User: The target is UPF0235 protein CYG60_20310, from Actinomycetota.

Target sequence: MASAGTEARGFVRPTKDGVLVRLRVSPGAKRTSLKGVYGEEAVKLSVAAPPVDGKANAEVERFLAGLLGLGPSAVSIVHGATSRDKSVLVRGGDPAEILKRLGPLL

Starting nanobody, numbered sequentially: EVQLVESGGGLVQPGGSLTLSCAASGSVSNILVMAWYRQAPGKKRELVAGITDDGSTFYMDSVKGRFTISRDNAKNSVYLQMNSLRAEDTAVYYCAAFVLRYGVRRYWGQGTLVTVSS

The predicted pose of the binder on its target:
């Protein structure tokens, strides 16, 4: 489902509720890891979970929360739950701090 | 739009030093992070070092203690001081800027070749 009101540009965007991070997800990997920026529009993520409902999404949230040093409720998928193209909301973050944490892996 | 121009690449002996420069121009007021990446032949482009708009720095593990990123805000430029160079540091080095407009986008320079060889 398309994200109403979300700009199609950029992979990290501030919002009133936190920071949106656009993802391109490849499920079924051996290990969960960042694979760079896909098309300069999304963070590419390989996910060590099967592409069945809930499992890949839970792994995405867990992995990103851990990378960002945040609790498990701080990162949630808000768009694209059944799509490879997802958006996660990072509550209480700001774009520069997120880039500092993710940048070494992009 | 942001334009990035790298300079300072060249041939250097193992153990030697080299300074890379990157000048940013255009809409530079919204740059959140400037960074150096490198790409060795047959390898993926990888982050080397970055510096945020507040001056915080970060480095890949293999260059910590050998490389130093710094910036000159008056010139909108970032520098990568590379010391104790090794053959494995041979790569094309790219400057990148992470620019916030209504979302963050990454812009690239043209690249500058660093060769570490006897």
């Amino acid at each position: 489902m398309a994200s109403a009101g979300t700009e199609a540009r950029g992979f990290v965007r501030p919002t009133k509720d936190g920071v949106l991070v656009r993802l391109r997800v490849s499920p079924g990997a051996k290990r969960t890891s960042l694979k760079g920026v896909y098309g300069e529009e999304a963070v590419k993520l390989s996910v060590a979970a099967p592409p069945v409902d809930g499992k890949a999404n839970a792994e995405v949230e867990r992995f990103l929360a851990g990378l960002l040093g945040l609790g498990p409720s701080a990162v949630s998928i808000v768009h694209g739950a059944t799509s490879r193209d997802k958006s996660v909301l990072v509550r209480g973050g700001d774009p520069a701090e997120i880039l500092k944490r993710l940048g070494p892996l992009l | 739009e942001v334009q990035l121009v790298e300079s300072g690449g060249g041939l250097v002996q193992p153990g030697g030093s080299l300074t890379l420069s990157c000048a940013a121009s255009g809409s530079v007021s919204n740059i959140l992070v400037m960074a150096w990446y490198r790409q060795a032949p047959g390898k993926k482009r990888e982050l080397v070092a970055g510096i945020t708009d507040d001056g915080s720095t970060f480095y890949m593990d293999s260059v910590k203690g050998r490389f130093t990123i710094s910036r000159d805000n008056a010139k909108n430029s970032v520098y990568l001081q590379m010391n104790s160079l090794r053959a494995e540091d041979t790569a094309v080095y790219y400057c990148a800027a992470f620019v916030l407009r209504y979302g963050v986008r990454r812009y690239w320079g043209q690249g500058t070749l660093v060769t570490v060889s006897s």

Model: All structures and binding effects here are computed, and none has been tested experimentally.

User: What do D53M and V104F do to the nanobody?

Model: Binder Asp53 grazes target Ala96, while Val104 makes backbone hydrogen bonds with target Phe11 and Val12 and rests against Val12 and Leu99. Predicted affinity falls sharply, and no reliable pose emerges. A bulky ring at 104 may pry the paired backbones apart, though either replacement could be responsible. The starting design remains the parent.

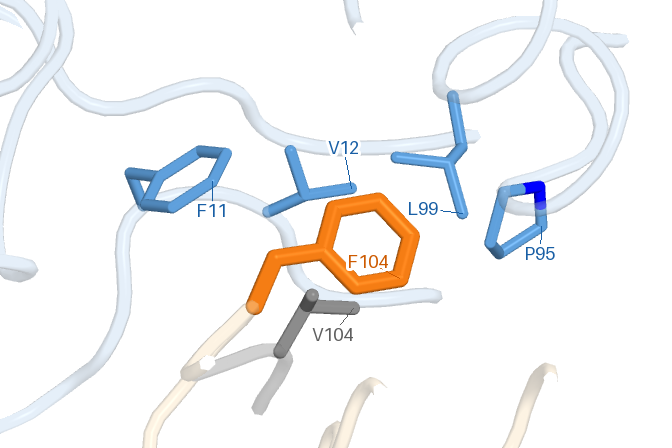
V104F near target Phe11, Val12 and Leu99, with the old side chain gray, the new one orange and the target blue. Only one of the repeated predictions is pictured each time, with dashes for its possible hydrogen bonds; the description keeps to bonds found in a majority of the models.

User: What about G55L with Y102G?

Model: Binder Gly55 has no lasting target contact, and Tyr102 only brushes target Glu7 and Arg13. Predicted affinity rises, making this the parent. Leu55 also lacks steady contact, Gly102 skims target Arg13 and Pro14, and binder Leu47 loses its packing against target Gly103. These contacts do not explain the gain.

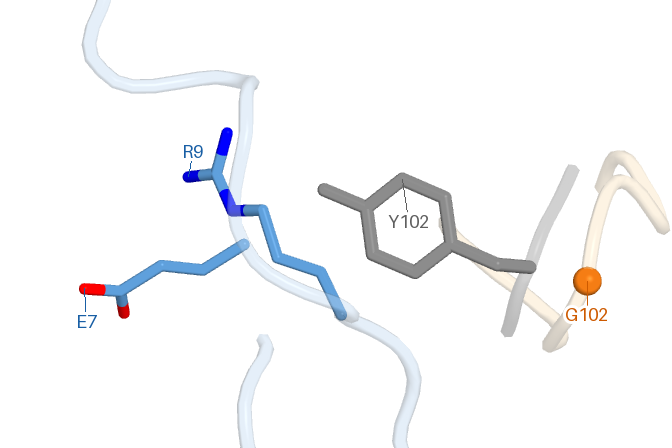
Y102G beside target Glu7 and Arg9.

User: How do F58L and F98W fare?

Model: In the binder, CDR2's Phe58 lies against target Gly103 and Pro104, and CDR3's Phe98 against target Phe11 and Leu99. The pair brings a large fall in predicted affinity. With no dependable pose, I can only suggest that leucine covers too little surface or tryptophan needs too much room.

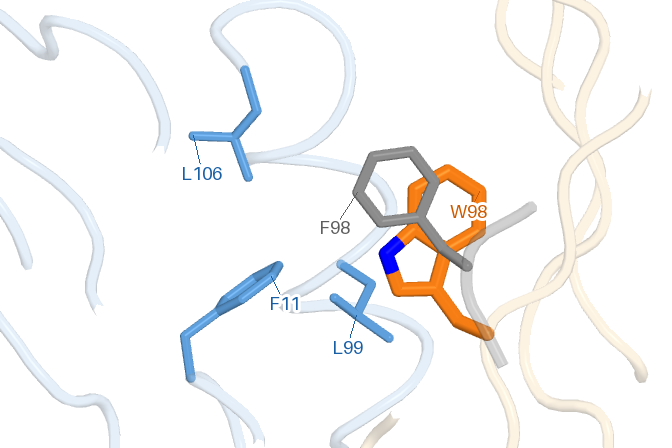
F98W with target Phe11, Leu99 and Leu106.

User: And F58Y with F98A?

Model: The parent's rings meet those same two target patches. Again predicted affinity falls steeply, leaving the binder's placement uncertain. Alanine would remove most of the hydrophobic contact at 98, while tyrosine adds a hydroxyl that may be costly to bury. This trial cannot separate the effects.

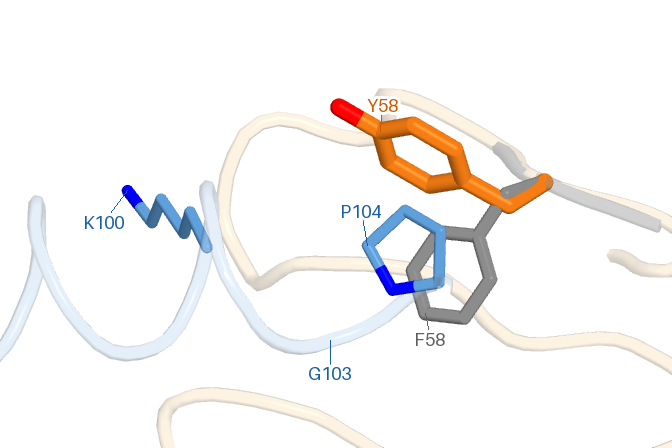
F58Y overlaid on the parent's pose, near target Lys100, Gly103 and Pro104.

User: What does L100F do alone?

Model: Binder Leu100, in CDR3, lightly touches target Pro95. Predicted affinity falls far below the parent's, with no convincing pose. That light contact explains little, but a larger, rigid ring may not fit the loop's shape.

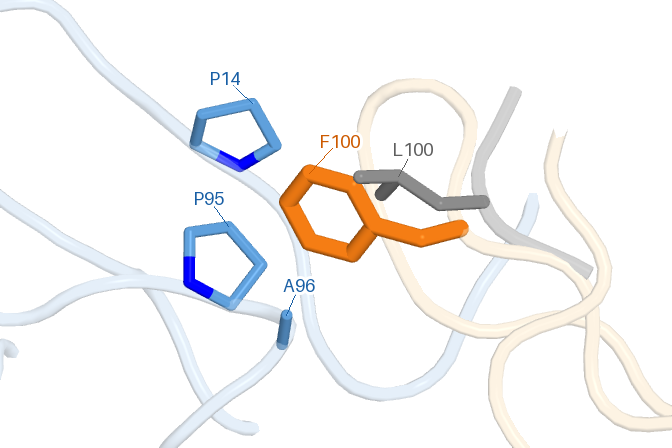
L100F overlaid on the parent's pose, near target Pro14, Pro95 and Ala96.

User: What happens with L32F and G102A?

Model: Binder Leu32, in CDR1, sits against Ala96 and Leu99 on a target helix, and Gly102 grazes target Arg13 and Pro14. There is a steep fall in predicted affinity, and the complex is poorly defined. Phenylalanine could crowd the helix, or alanine could restrict a bend that glycine allows.

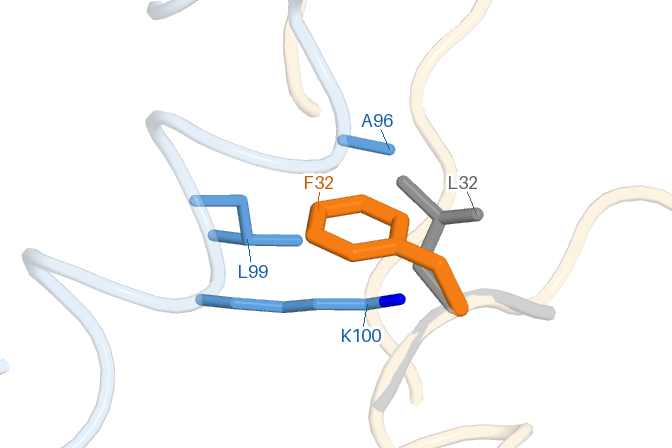
L32F overlaid on the parent's pose, by target Ala96, Leu99 and Lys100.

User: And F58M by itself?

Model: Binder Phe58 covers target Gly103 and Pro104. Predicted affinity falls sharply, and no pose is trustworthy. Glycine and proline offer a shallow surface that probably suits a flat ring better than flexible methionine.

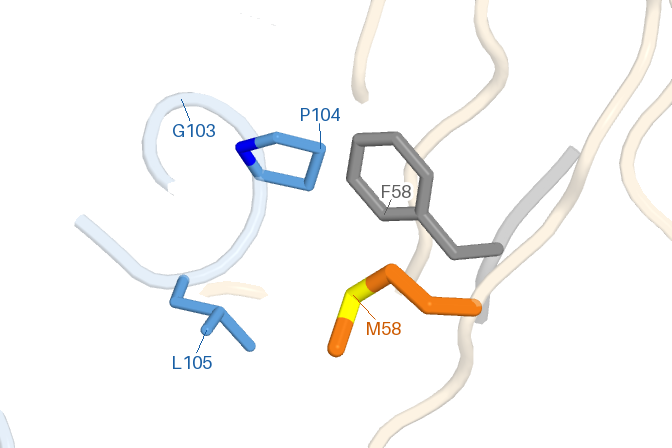
F58M beside target Gly103, Pro104 and Leu105.

User: How about L32D with R106L?

Model: Binder Leu32 contacts target Ala96 and Leu99, while Arg106, in CDR3, leans on target Val37 and forms a salt bridge with Glu40. Predicted affinity falls a long way, without a clear pose. Either change could hurt: aspartate brings charge to a hydrophobic patch, and leucine cannot keep the salt bridge.

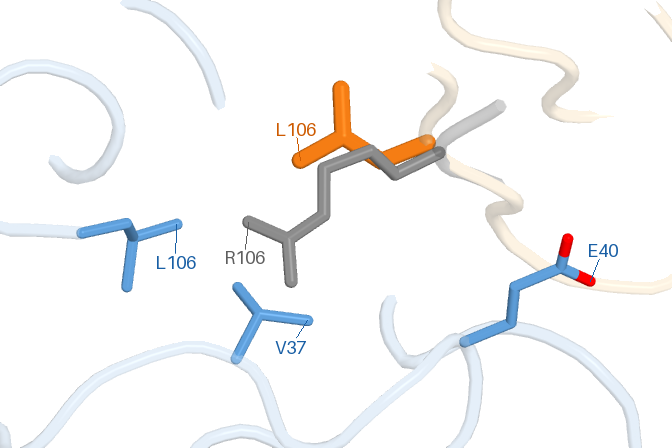
R106L with target Val37, Glu40 and Leu106.

User: What if R106L comes with V104G instead?

Model: Binder Arg106 meets target Val37 and Glu40, and Val104 pairs with the target backbone while nestling among Phe11, Val12 and Leu99. Here too predicted affinity falls heavily, and the pose is unresolved. Beyond the loss of arginine's charge, glycine may leave a cavity and loosen the paired strand.

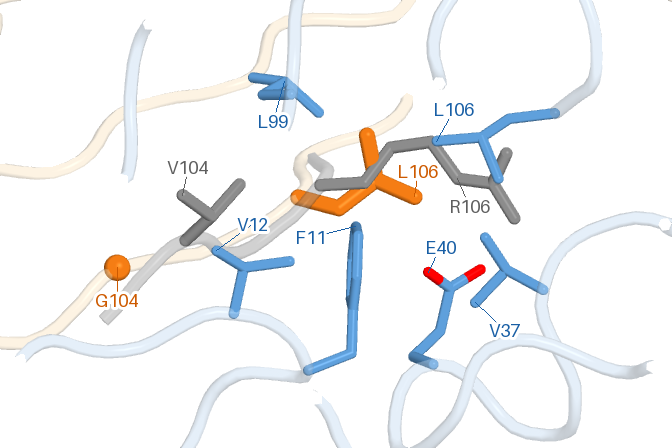
V104G and R106L overlaid on the parent's pose, near target Phe11, Val12, Val37 and Glu40.

User: What does D53S do?

Model: In the parent, CDR2's Asp53 forms a salt bridge with target Lys100. Predicted affinity rises, and this variant becomes the parent. Ser53 has no steady target contact, but binder Phe58 shifts from target Gly103 to Lys100. Binder Leu32 and Arg105 lose packing against target Ala96 and Arg9, respectively. The reason is unclear, though an exposed salt bridge may barely repay the cost of shedding water.

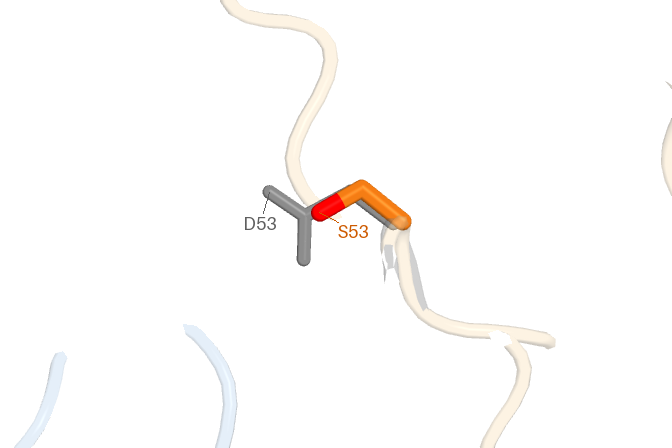
D53S, with the earlier binder overlaid on the variant's pose.

User: And R105S?

Model: Binder Arg105, in CDR3, only brushes target Arg9, Gly10 and Glu41. Predicted affinity falls, so arginine stays. Ser105 just reaches target Gly10, while binder Leu47 regains contact with target Gly103. Arginine's length or its attraction to Glu41 may matter more than its light contacts suggest.

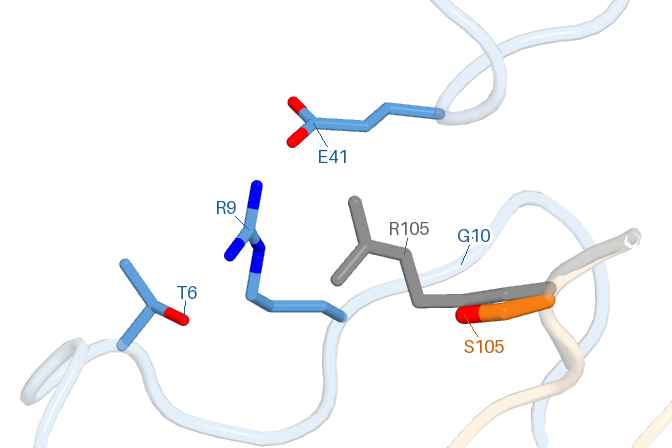
R105S near target Arg9, Gly10 and Glu41.

User: What comes of F98Y with G103D?

Model: Binder Phe98 rests on target Phe11 and Leu99, and binder Gly103, also in CDR3, skims target Arg9, Val12 and Arg13. With both replacements, predicted affinity rises, and they pass into the parent. Tyr98 keeps the same partners. Asp103 fits against target Arg9, Gly10 and Arg13, hydrogen-bonds to Gly10's backbone and forms salt bridges with Arg13 and Arg22. Binder Arg105 also settles against target Arg9 and bonds to its backbone. A carboxylate among arginines plausibly helps, although this trial does not isolate it.

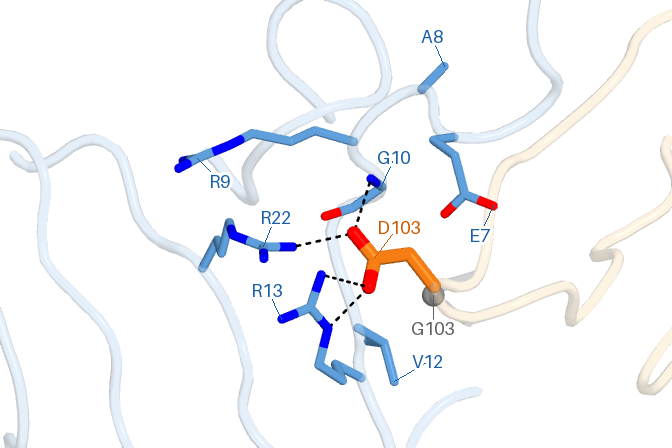
G103D among target Arg9, Gly10, Arg13 and Arg22.

User: How do R101V and R105P fare?

Model: Binder Arg101 has no persistent target contact, whereas Arg105 lies along target Ala8 and Arg9, bonding to the latter's backbone. Predicted affinity falls greatly, with no credible pose. Proline might distort the strand beside binder Val104, though valine at 101 could also alter the loop.

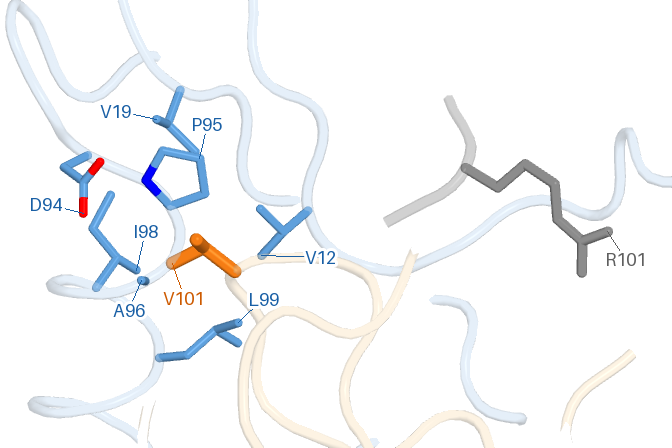
R101V overlaid on the parent's pose, near target Val12, Pro95 and Leu99.

User: What about D103G alone?

Model: Binder Asp103 bridges to target Arg13 and Arg22 and bonds to Gly10. Predicted affinity falls. Glycine makes only glancing contacts, and binder Arg105 loses its bond to target Arg9, with their positive charges now close together. Since Tyr98 is retained, this trial supports a contribution from aspartate itself, probably through its charge pairing.

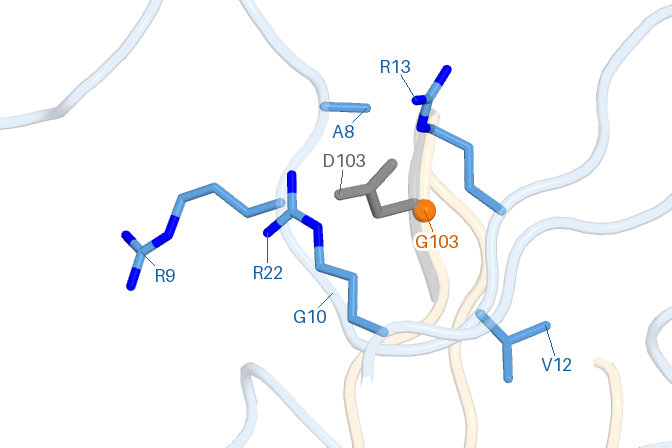
D103G with target Arg9, Gly10, Arg13 and Arg22.

User: And L100D with R106N?

Model: Binder Leu100 now rests on target Pro14. Arg106 contacts target Val37, pairs with Glu40 and bonds to the backbone of target Leu106. The fall in predicted affinity is large, and placement is uncertain. Aspartate probably suits the proline surface poorly, and asparagine lacks arginine's reach and charge, so either may contribute.

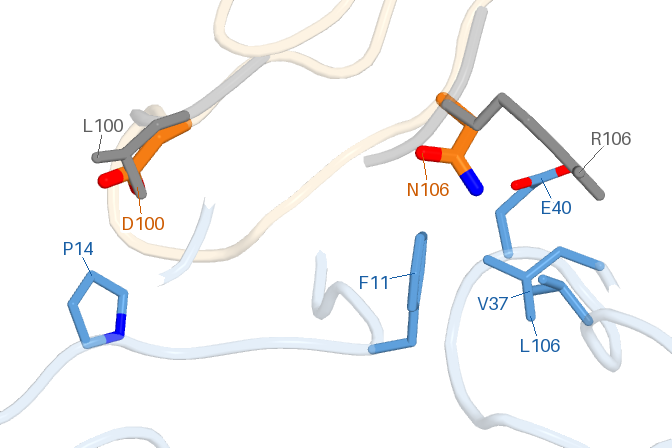
L100D and R106N overlaid on the parent's pose, near target Pro14, Val37 and Glu40.

User: What do D103G and V104G do together?

Model: Binder Asp103 engages target Arg13 and Arg22, while Val104 pairs with the target strand and contacts Phe11, Val12 and Leu99. Predicted affinity falls sharply, and no reliable pose remains. The loss exceeds that of D103G alone, suggesting that valine's packing and preference for strands both help hold the loop.

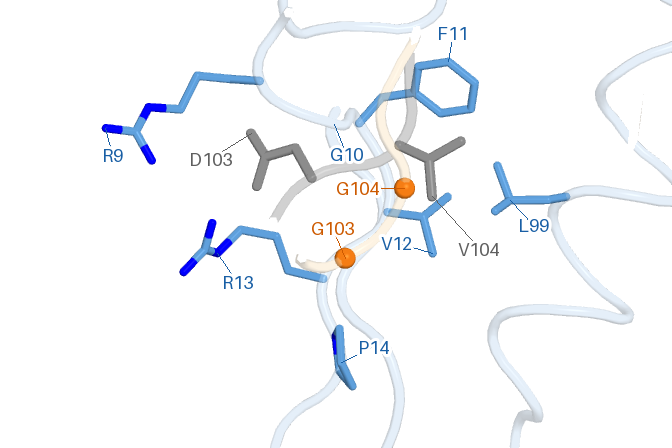
D103G and V104G beside target Phe11, Val12, Arg13 and Leu99.

User: Which design ranks highest overall?

Model: The one carrying D53S, G55L, F98Y, Y102G and G103D. Its predicted affinity is far above the starting design's, and its interface is modeled with moderate confidence.

Its sequence: EVQLVESGGGLVQPGGSLTLSCAASGSVSNILVMAWYRQAPGKKRELVAGITSDLSTFYMDSVKGRFTISRDNAKNSVYLQMNSLRAEDTAVYYCAAYVLRGDVRRYWGQGTLVTVSS

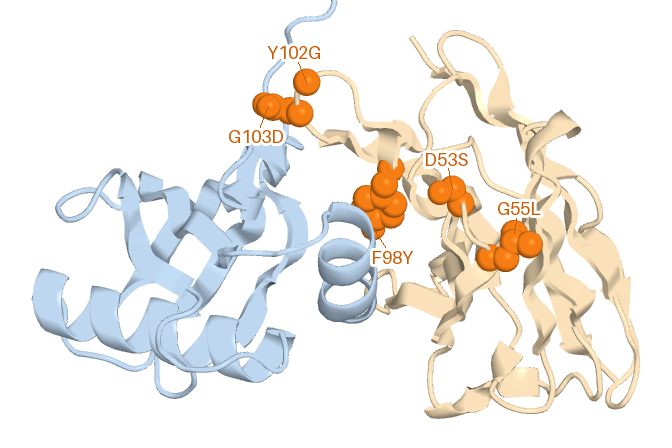
The whole complex, with the target pale blue, the binder pale orange and side chains that differ from the start as orange spheres.

User: What does this target want from a binder?

Model: The predictions favor a CDR3 that pairs with the target strand at Phe11 and Val12, with a compact hydrophobic residue such as valine at binder position 104. Binder Leu32, Val33 and a phenylalanine or tyrosine at 98 gather around target Leu99. Leucine suits binder position 100, against target Pro14, and phenylalanine suits 58, against the target helix at Lys100.

Around this core, they favor complementary charges: binder Asp103 for target Arg13 and Arg22, and binder Arg106 for target Glu40, which also accepts a hydrogen bond from framework Trp108. Arginine is preferred to serine at binder position 105, and serine to aspartate at 53.

They disfavor methionine at binder position 58, phenylalanine at 100 and glycine at 103 or 104. Large size changes at 98, bulk or charge at 32, a ring at 104, proline at 105 and loss of Arg106 also look unfavorable, though that evidence comes only from paired replacements.